Side-chain replacements in a minibinder against a stress-response A/B barrel protein

The target was Stress-response A/B barrel domain-containing protein.

Target sequence: MKALDKKFVHVVNFYLKPGLSQEDVLRFEAGVSSLHTIDEIKIFNVGKPAITDRPVIDKSYSYCLLCVFNDITAHDIYQVHPVHLHFIETCKQYWDNVVIFDSETI

Starting minibinder sequence: HNESGLSPAEYAEHERQEARHQRTLAPLMKRLAALRRRIERLEDMMENGDGKGDPRVEREFERKERQYKQTQRDLRAVVAKIRALLRRMAGFEI

Computed backbone of the complex, before any changes:
Amino acid sequence: MKALDKKFVHVVNFYLKPGLSQEDVLRFEAGVSSLHTIDEIKIFNVGKPAITDRPVIDKSYSYCLLCVFNDITAHDIYQVHPVHLHFIETCKQYWDNVVIFDSETI
Amino acid sequence: HNESGLSPAEYAEHERQEARHQRTLAPLMKRLAALRRRIERLEDMMENGDGKGDPRVEREFERKERQYKQTQRDLRAVVAKIRALLRRMAGFEI
């Protein structure tokens, strides 16, 4: 689709608080994983830093969330989606900060 | 957890306003999905089959694209209202 083929890519790197219990880490993982149920997300992935090791690779984050949307409007819907709001409400206590990279198809 | 500085009555009113906007959002999302499906069919007709090179199909495609963009603007306006309410209720930006 010509005018409608501009993907929106949303990447969130979570920096979890040090000293979280195993139970808290599992609750965070379940929470962030639940986001896959949001229909607007066309490609979903949650991962930890890979075992690659080059100076240019940033491995400082705890978890990386990847969400690809069909457009910025789908991302706007995601931002106010009840599942996303519930994730933030229940899991924001587990992180110190996030670093977000939003990009669109050239 | 109310860290917003709103009174309980103010917080409850913001929750009601959010719910009203969320209900407005649903039909806009449905309309976008229907328009997207129609646009995809029109693109296929223009590239393949009996609609190839047909100016009537091309005009309908352009009309549906305009409708899609208008509906996106309407939806984004509603989302902006919801985000403003959530910011006031939560005391932070999302």

All structures and all effects on binding described here were predicted by computation, not measured.

The first design combined I39W+E40D+Q72K+L75Q. Compared with the starting sequence, which was the current lead, it showed a predicted loss of affinity and was set aside. On the binder's second helix, Gln72 had hydrogen-bonded to target Asp71 and Thr73, and Leu75 had rested against target Ile77. On its first helix, Ile39 had only grazed target Met1 and Leu4, and Glu40 had no stable partner. The variant could not be placed reliably on the target, so its new contacts were unknown. Losing the glutamine's hydrogen bonds or putting a polar group beside Ile77 may have hurt, but no single replacement could be blamed.

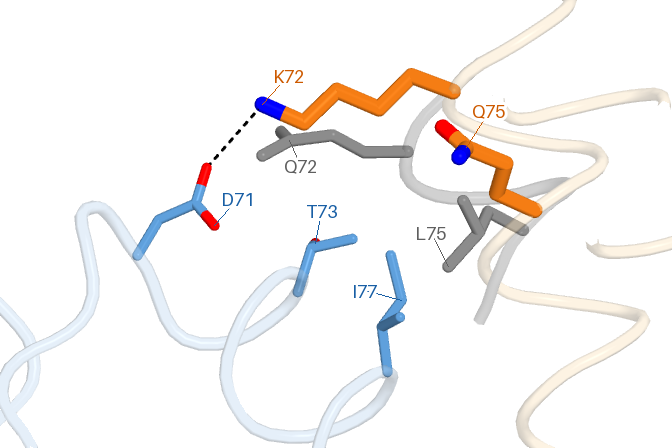
Binder replacements Q72K+L75Q near target Asp71, Thr73 and Ile77, with old side chains in gray, new ones in orange and target residues in blue. Throughout, dashed lines are the polar contacts of just the one model drawn; some don't hold up in repeat predictions, and the text doesn't count them.

After R83D, binding appeared reduced in the prediction, and the current lead was kept. Binder Arg83, on the second helix, had lain against target Gln79 and Val80. No dependable bound arrangement emerged with aspartate. Its short side chain probably could not cover the same surface, and its negative charge may have been unwelcome near target Asp76.

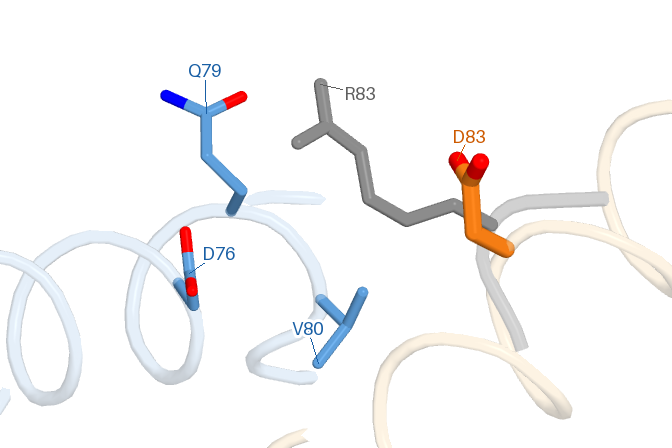
Binder replacement R83D with target Asp76, Gln79 and Val80.

The thing to know about E40Q is that it left the predicted interaction about the same, so it was not carried forward. Binder Glu40 had made no lasting contact, and the neutral glutamine only brushed target Lys2. Elsewhere, binder Gln72 stopped packing against target Thr73. The negative charge at this peripheral position seemed to matter little.

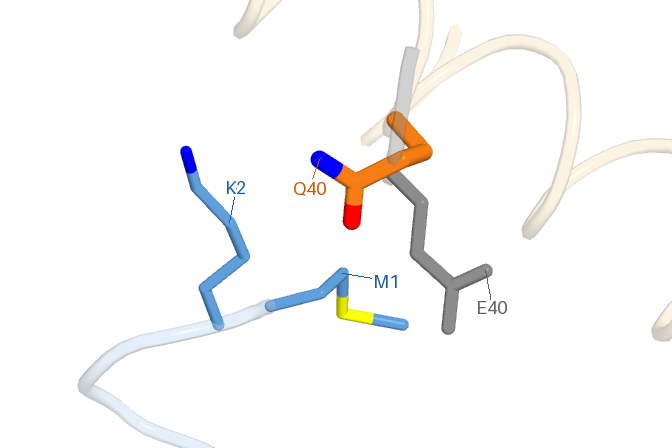
Binder replacement E40Q with target Met1 and Lys2.

Under Q22L, the computed affinity moved downward, and the current lead stood. Binder Gln22, on the first helix, had formed a hydrogen bond to the backbone of target Val80. Leucine is similar in size, but its side chain cannot make such a bond. That offered a plausible explanation, although the variant's position on the target was too uncertain to inspect.

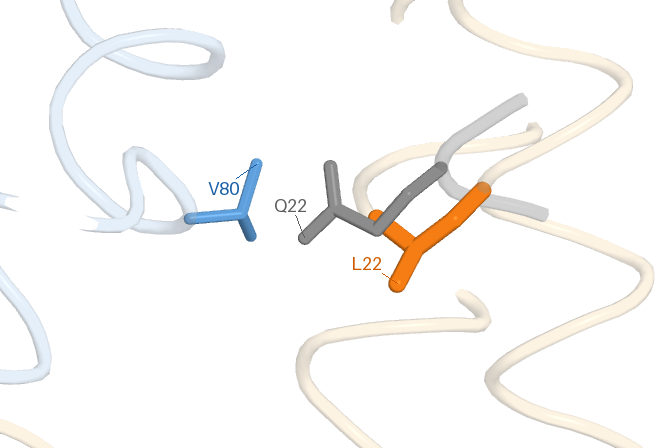
Binder replacement Q22L with target Val80.

The R36L+E65Y+R76E+V79N variant was predicted to bind far less strongly and was dropped. On the second helix, binder Arg76 had formed a salt bridge with target Asp76 and leaned on target Ile72, while binder Val79 had sat against target Asp76 and Val80. Binder Arg36 had only skimmed target Leu4, and binder Glu65 had no regular partner. The variant gave no trustworthy complex. A glutamate facing an aspartate could cause repulsion, and asparagine would be a poor substitute for valine in nonpolar packing, but neither replacement was tested alone.

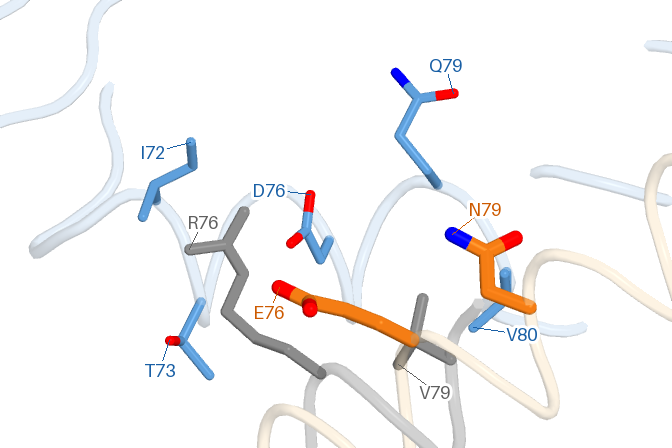
Binder replacements R76E+V79N with target Ile72, Thr73, Asp76, Gln79 and Val80.

With E40R in place, the binder was expected to hold the target much as before, and the current lead did not change. Where binder Glu40 had been unengaged, arginine formed a salt bridge with target Asp5. Binder Arg36 also gained a salt bridge to target Asp71, while binder Gln72 lost its hydrogen bond to that residue. These changes may have offset one another, and exposed charge pairs often add little because water already solvates them well.

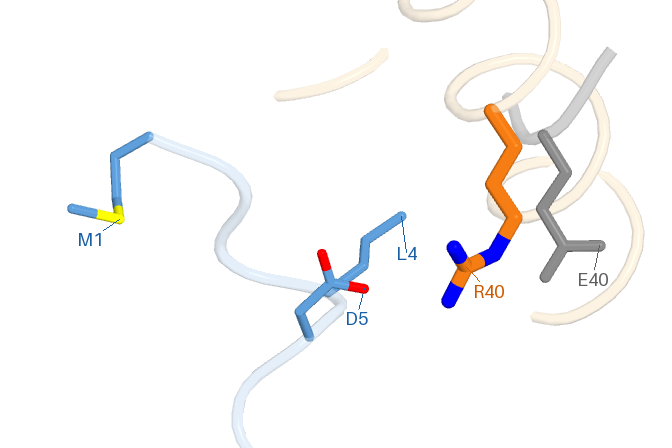
Binder replacement E40R with target Met1, Leu4 and Asp5.

In comparison to the current lead, the binder carrying M29R showed a predicted gain in affinity, and it became the new lead. Binder Met29, on the first helix, had packed against target Ile77. Arginine preserved that contact and added a salt bridge to target Glu40. It probably suited the site because its hydrocarbon stem could cover the isoleucine while its charged tip reached the acid. Other binder residues gained contacts too: Gln22 met target Pro82, Arg36 hydrogen-bonded to the backbone of target Leu4, and Arg76 hydrogen-bonded to target Thr73.

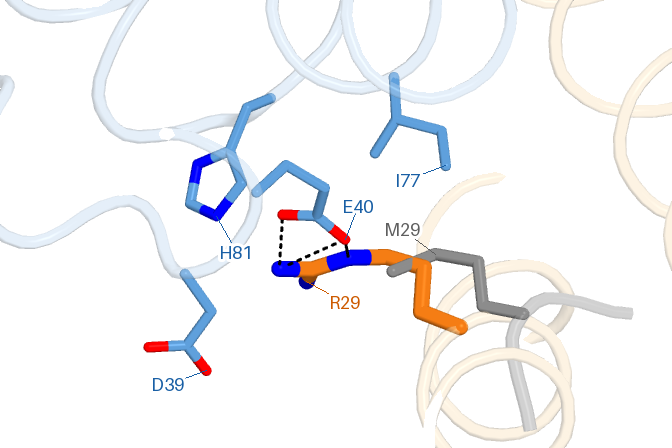
Binder replacement M29R with target Asp39, Glu40, Ile77 and His81.

After G91I was added to M29R, predicted binding improved greatly, and this design became the current lead. Binder Gly91, in the loop after the second helix, had no persistent contact with the target. Isoleucine made only glancing contact with target Leu85, and binder Leu86 gained packing against target Val80. These small changes did not explain so large an effect. One possibility is that exchanging flexible glycine for a branched residue steadied the binder's tail.

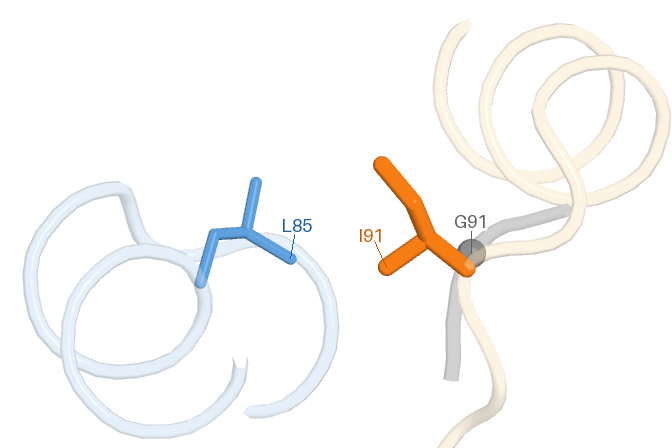
Binder replacement G91I with target Leu85.

The main point about M46L+L75K+L86F+E93K is that it greatly weakened the modelled interaction, so none of it was retained. In the current lead, binder Leu75 had contacted target Ile77, binder Leu86 had covered target Val80 and Leu85, and binder Glu93 in the tail had touched target Gln79. Binder Met46 had not engaged the target. The prediction did not settle on a bound structure for the variant. A charged lysine beside Ile77 or a bulky ring at binder position 86 could each have been costly, but their effects could not be separated from the rest.

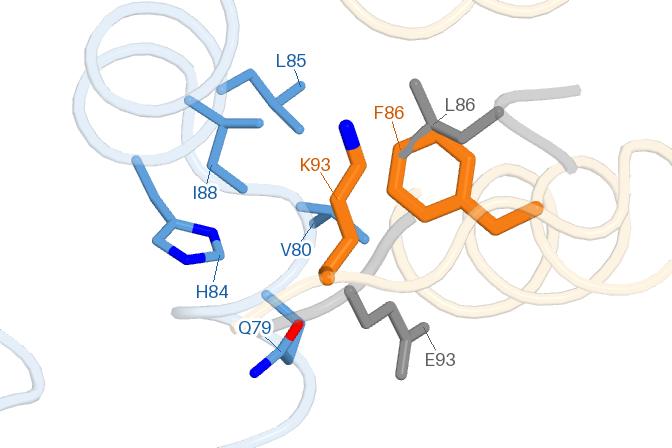
Binder replacements L86F+E93K with target Gln79, Val80, His84, Leu85 and Ile88.

Under Q22M+R36E+K52G+V78I, predicted affinity fell, and the current lead was kept. Binder Met22 packed against target Val80 and Pro82 but lacked the glutamine's hydrogen bond to the backbone. Binder Arg36 had by now formed salt bridges with target Asp5 and Asp71. Glutamate gave these up, instead touching target Leu4 and hydrogen-bonding to target Asn70. Binder positions 52 and 78 had no stable contacts before or after.

Elsewhere, binder Glu47 paired with target Lys2 and binder Val79 reached target Ile77, but binder Gln72 lost its hydrogen bond to target Thr73 and binder Arg76 its salt bridge to target Asp76. The polar contacts surrendered at positions 22 and 36 were reasonable suspects, though this design isolated neither.

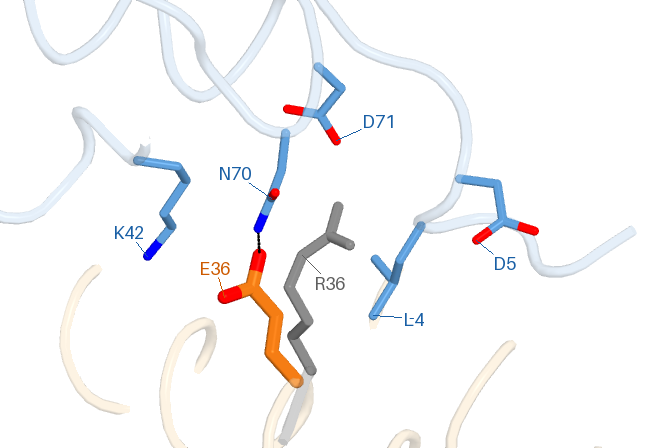
Binder replacement R36E with target Leu4, Asp5, Lys42, Asn70 and Asp71.

The F92P variant was predicted to bind about as strongly as the current lead and did not displace it. Binder Phe92, in the tail, had scarcely reached target Ile88. Proline settled against both Ile88 and Lys92 of the target, while binder Arg83 lost a salt bridge to target Asp76. Closer local packing thus brought no net benefit, perhaps because of that trade.

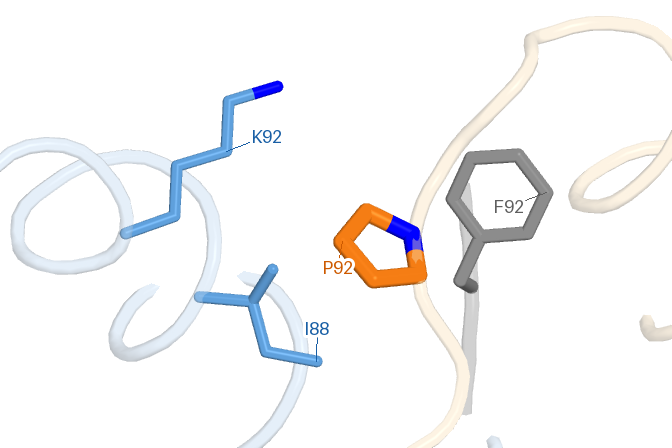
Binder replacement F92P with target Ile88 and Lys92.

Once E40A was introduced, the modelled binder held the target as before, so the replacement was not kept. Neither glutamate nor alanine at binder position 40 made a consistent contact. Together with the glutamine and arginine variants, this suggested that the position was largely indifferent to size and charge.

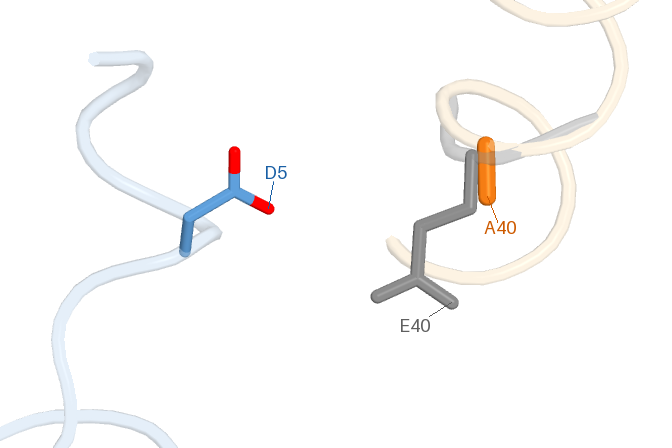
Binder replacement E40A with target Asp5.

Relative to the current lead, the binder carrying L86Y showed a large predicted loss of affinity and was discarded. Binder Leu86, near the end of the second helix, had fitted against target Val80 and Leu85, whereas tyrosine retained only Leu85. Losses ran along that helix: binder Arg76 no longer formed its salt bridge with target Asp76, binder Val79 left the same aspartate, and binder Arg83 left target Val80. New contacts from binder Glu47 to target Lys2 and from binder Ile94 to target Ile100 did not compensate. The larger, more polar ring probably fitted poorly and disturbed the seating of the helix.

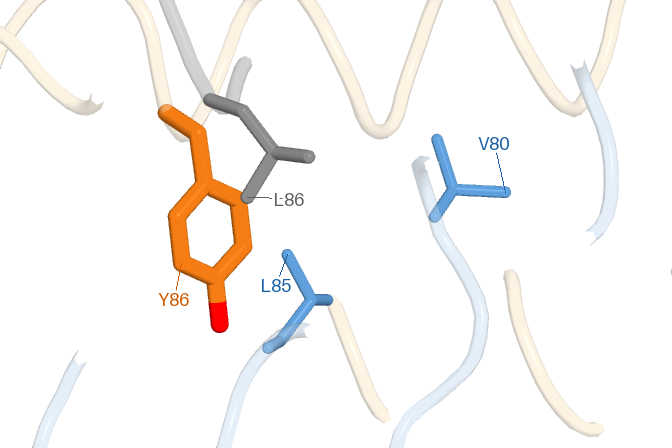
Binder replacement L86Y with target Val80 and Leu85.

After Q22L, this time made alongside the retained M29R+G91I, computed binding was again reduced, and glutamine stayed. Here the complex could be inspected. Binder Leu22 still lay against target Pro82, but the hydrogen bond to the backbone of target Val80 was gone. This supported the inference that the position needed a polar tip as well as packing.

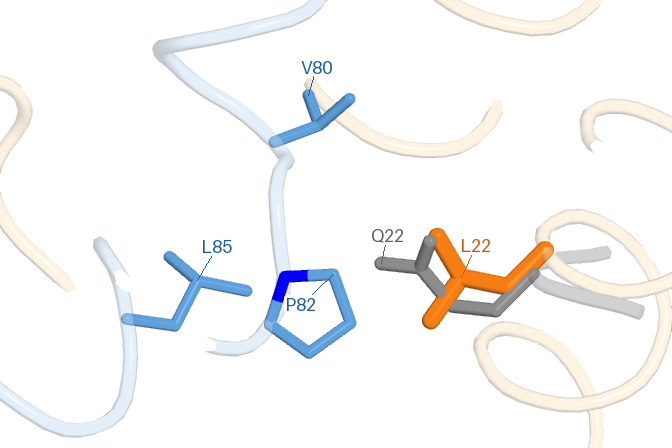
Binder replacement Q22L with target Val80, Pro82 and Leu85.

The thing to note about E65M+Y68F+L75I+F92P is that it strengthened the predicted interaction, making this design the current lead. Binder Glu65 had only grazed target Lys2, whereas methionine lay against target Ala3 and Leu4. Binder Tyr68 had hydrogen-bonded to target Asp71, and phenylalanine, lacking the hydroxyl, packed against Leu4 instead. Binder Ile75 kept the leucine's contact with target Ile77 and added target Thr73. Binder Pro92 again met target Ile88 and Lys92.

Beyond the replaced sites, binder Leu32 reached target Thr73 and binder Glu43 hydrogen-bonded to the backbone of target Ala3. Binder Arg76 and Arg83 lost their salt bridges to target Asp76, and Arg76 also lost its hydrogen bond to Thr73. Broader nonpolar packing seemingly outweighed those losses. F92P had been neutral alone, so the gain probably required one or more of the other replacements.

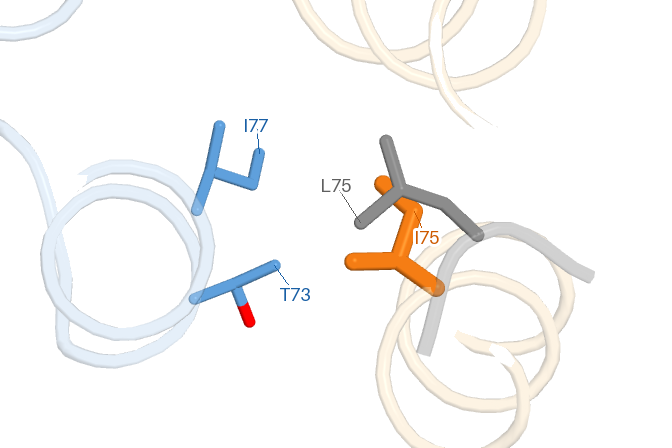
Binder replacement L75I with target Thr73 and Ile77.

Under L32S, predicted affinity hardly moved, and the current lead remained. Binder Leu32, on the first helix, had rested on target Thr73, and the small polar serine lost that contact. Binder Met65 also let go of target Ala3, while binder Gln72 gained a hydrogen bond to target Asp71. Either the lost packing contributed little or the new bond made up for it.

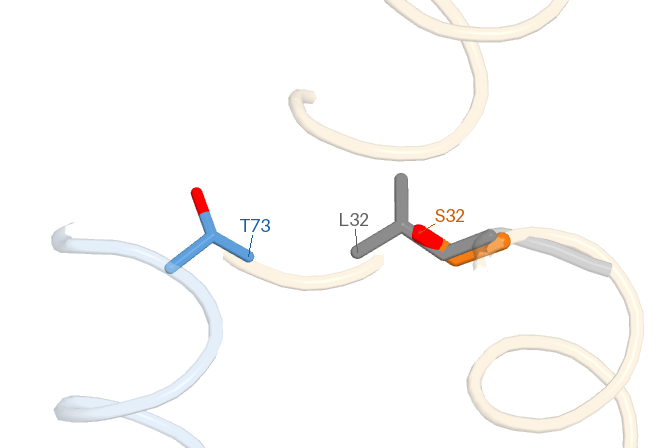
Binder replacement L32S with target Thr73.

The best design overall carried M29R+E65M+Y68F+L75I+G91I+F92P. It was predicted to bind far better than the starting sequence, and its interface was modelled with confidence.

Final sequence: HNESGLSPAEYAEHERQEARHQRTLAPLRKRLAALRRRIERLEDMMENGDGKGDPRVEREFERKMRQFKQTQRDIRAVVAKIRALLRRMAIPEI

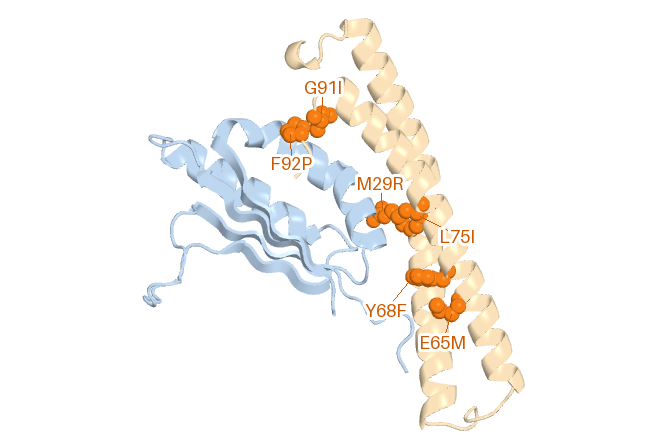
The whole final complex, with the target in pale blue, the binder in pale orange and the side chains that differ from the start as orange spheres.

Taken together, the predictions favored a binder that covered the target's helical surface with medium-sized aliphatic side chains. Binder Ile75, Val79, Ile82 and Leu86 supplied these, lying across target Thr73, Ile77, Val80 and Leu85. Beside them, the favored polar residues were glutamine at binder position 22, bonding to the backbone of target Val80, and arginine at 29, spanning target Ile77 and Glu40. Binder Arg36 near target Asp71 and binder Gln72 at target Thr73 also appeared worth keeping, although they were replaced only in combinations.

At the ends of the interface, the predictions favored isoleucine over glycine at binder position 91 and, as part of a group, nonpolar Met65 and Phe68 against target Leu4. In the binder's tail, Pro92 rested on target Ile88 and Lys92, and Ile94 on target Phe14, Ile88 and Trp95. Binder position 40 tolerated varied side chains, and position 32 tolerated serine. The clearest things to avoid in the binder were tyrosine at 86, aspartate at 83 and leucine at 22. With less certainty, the predictions also disfavored phenylalanine at 86, acids at 36 or 76, and polar or charged side chains at 75 and 79.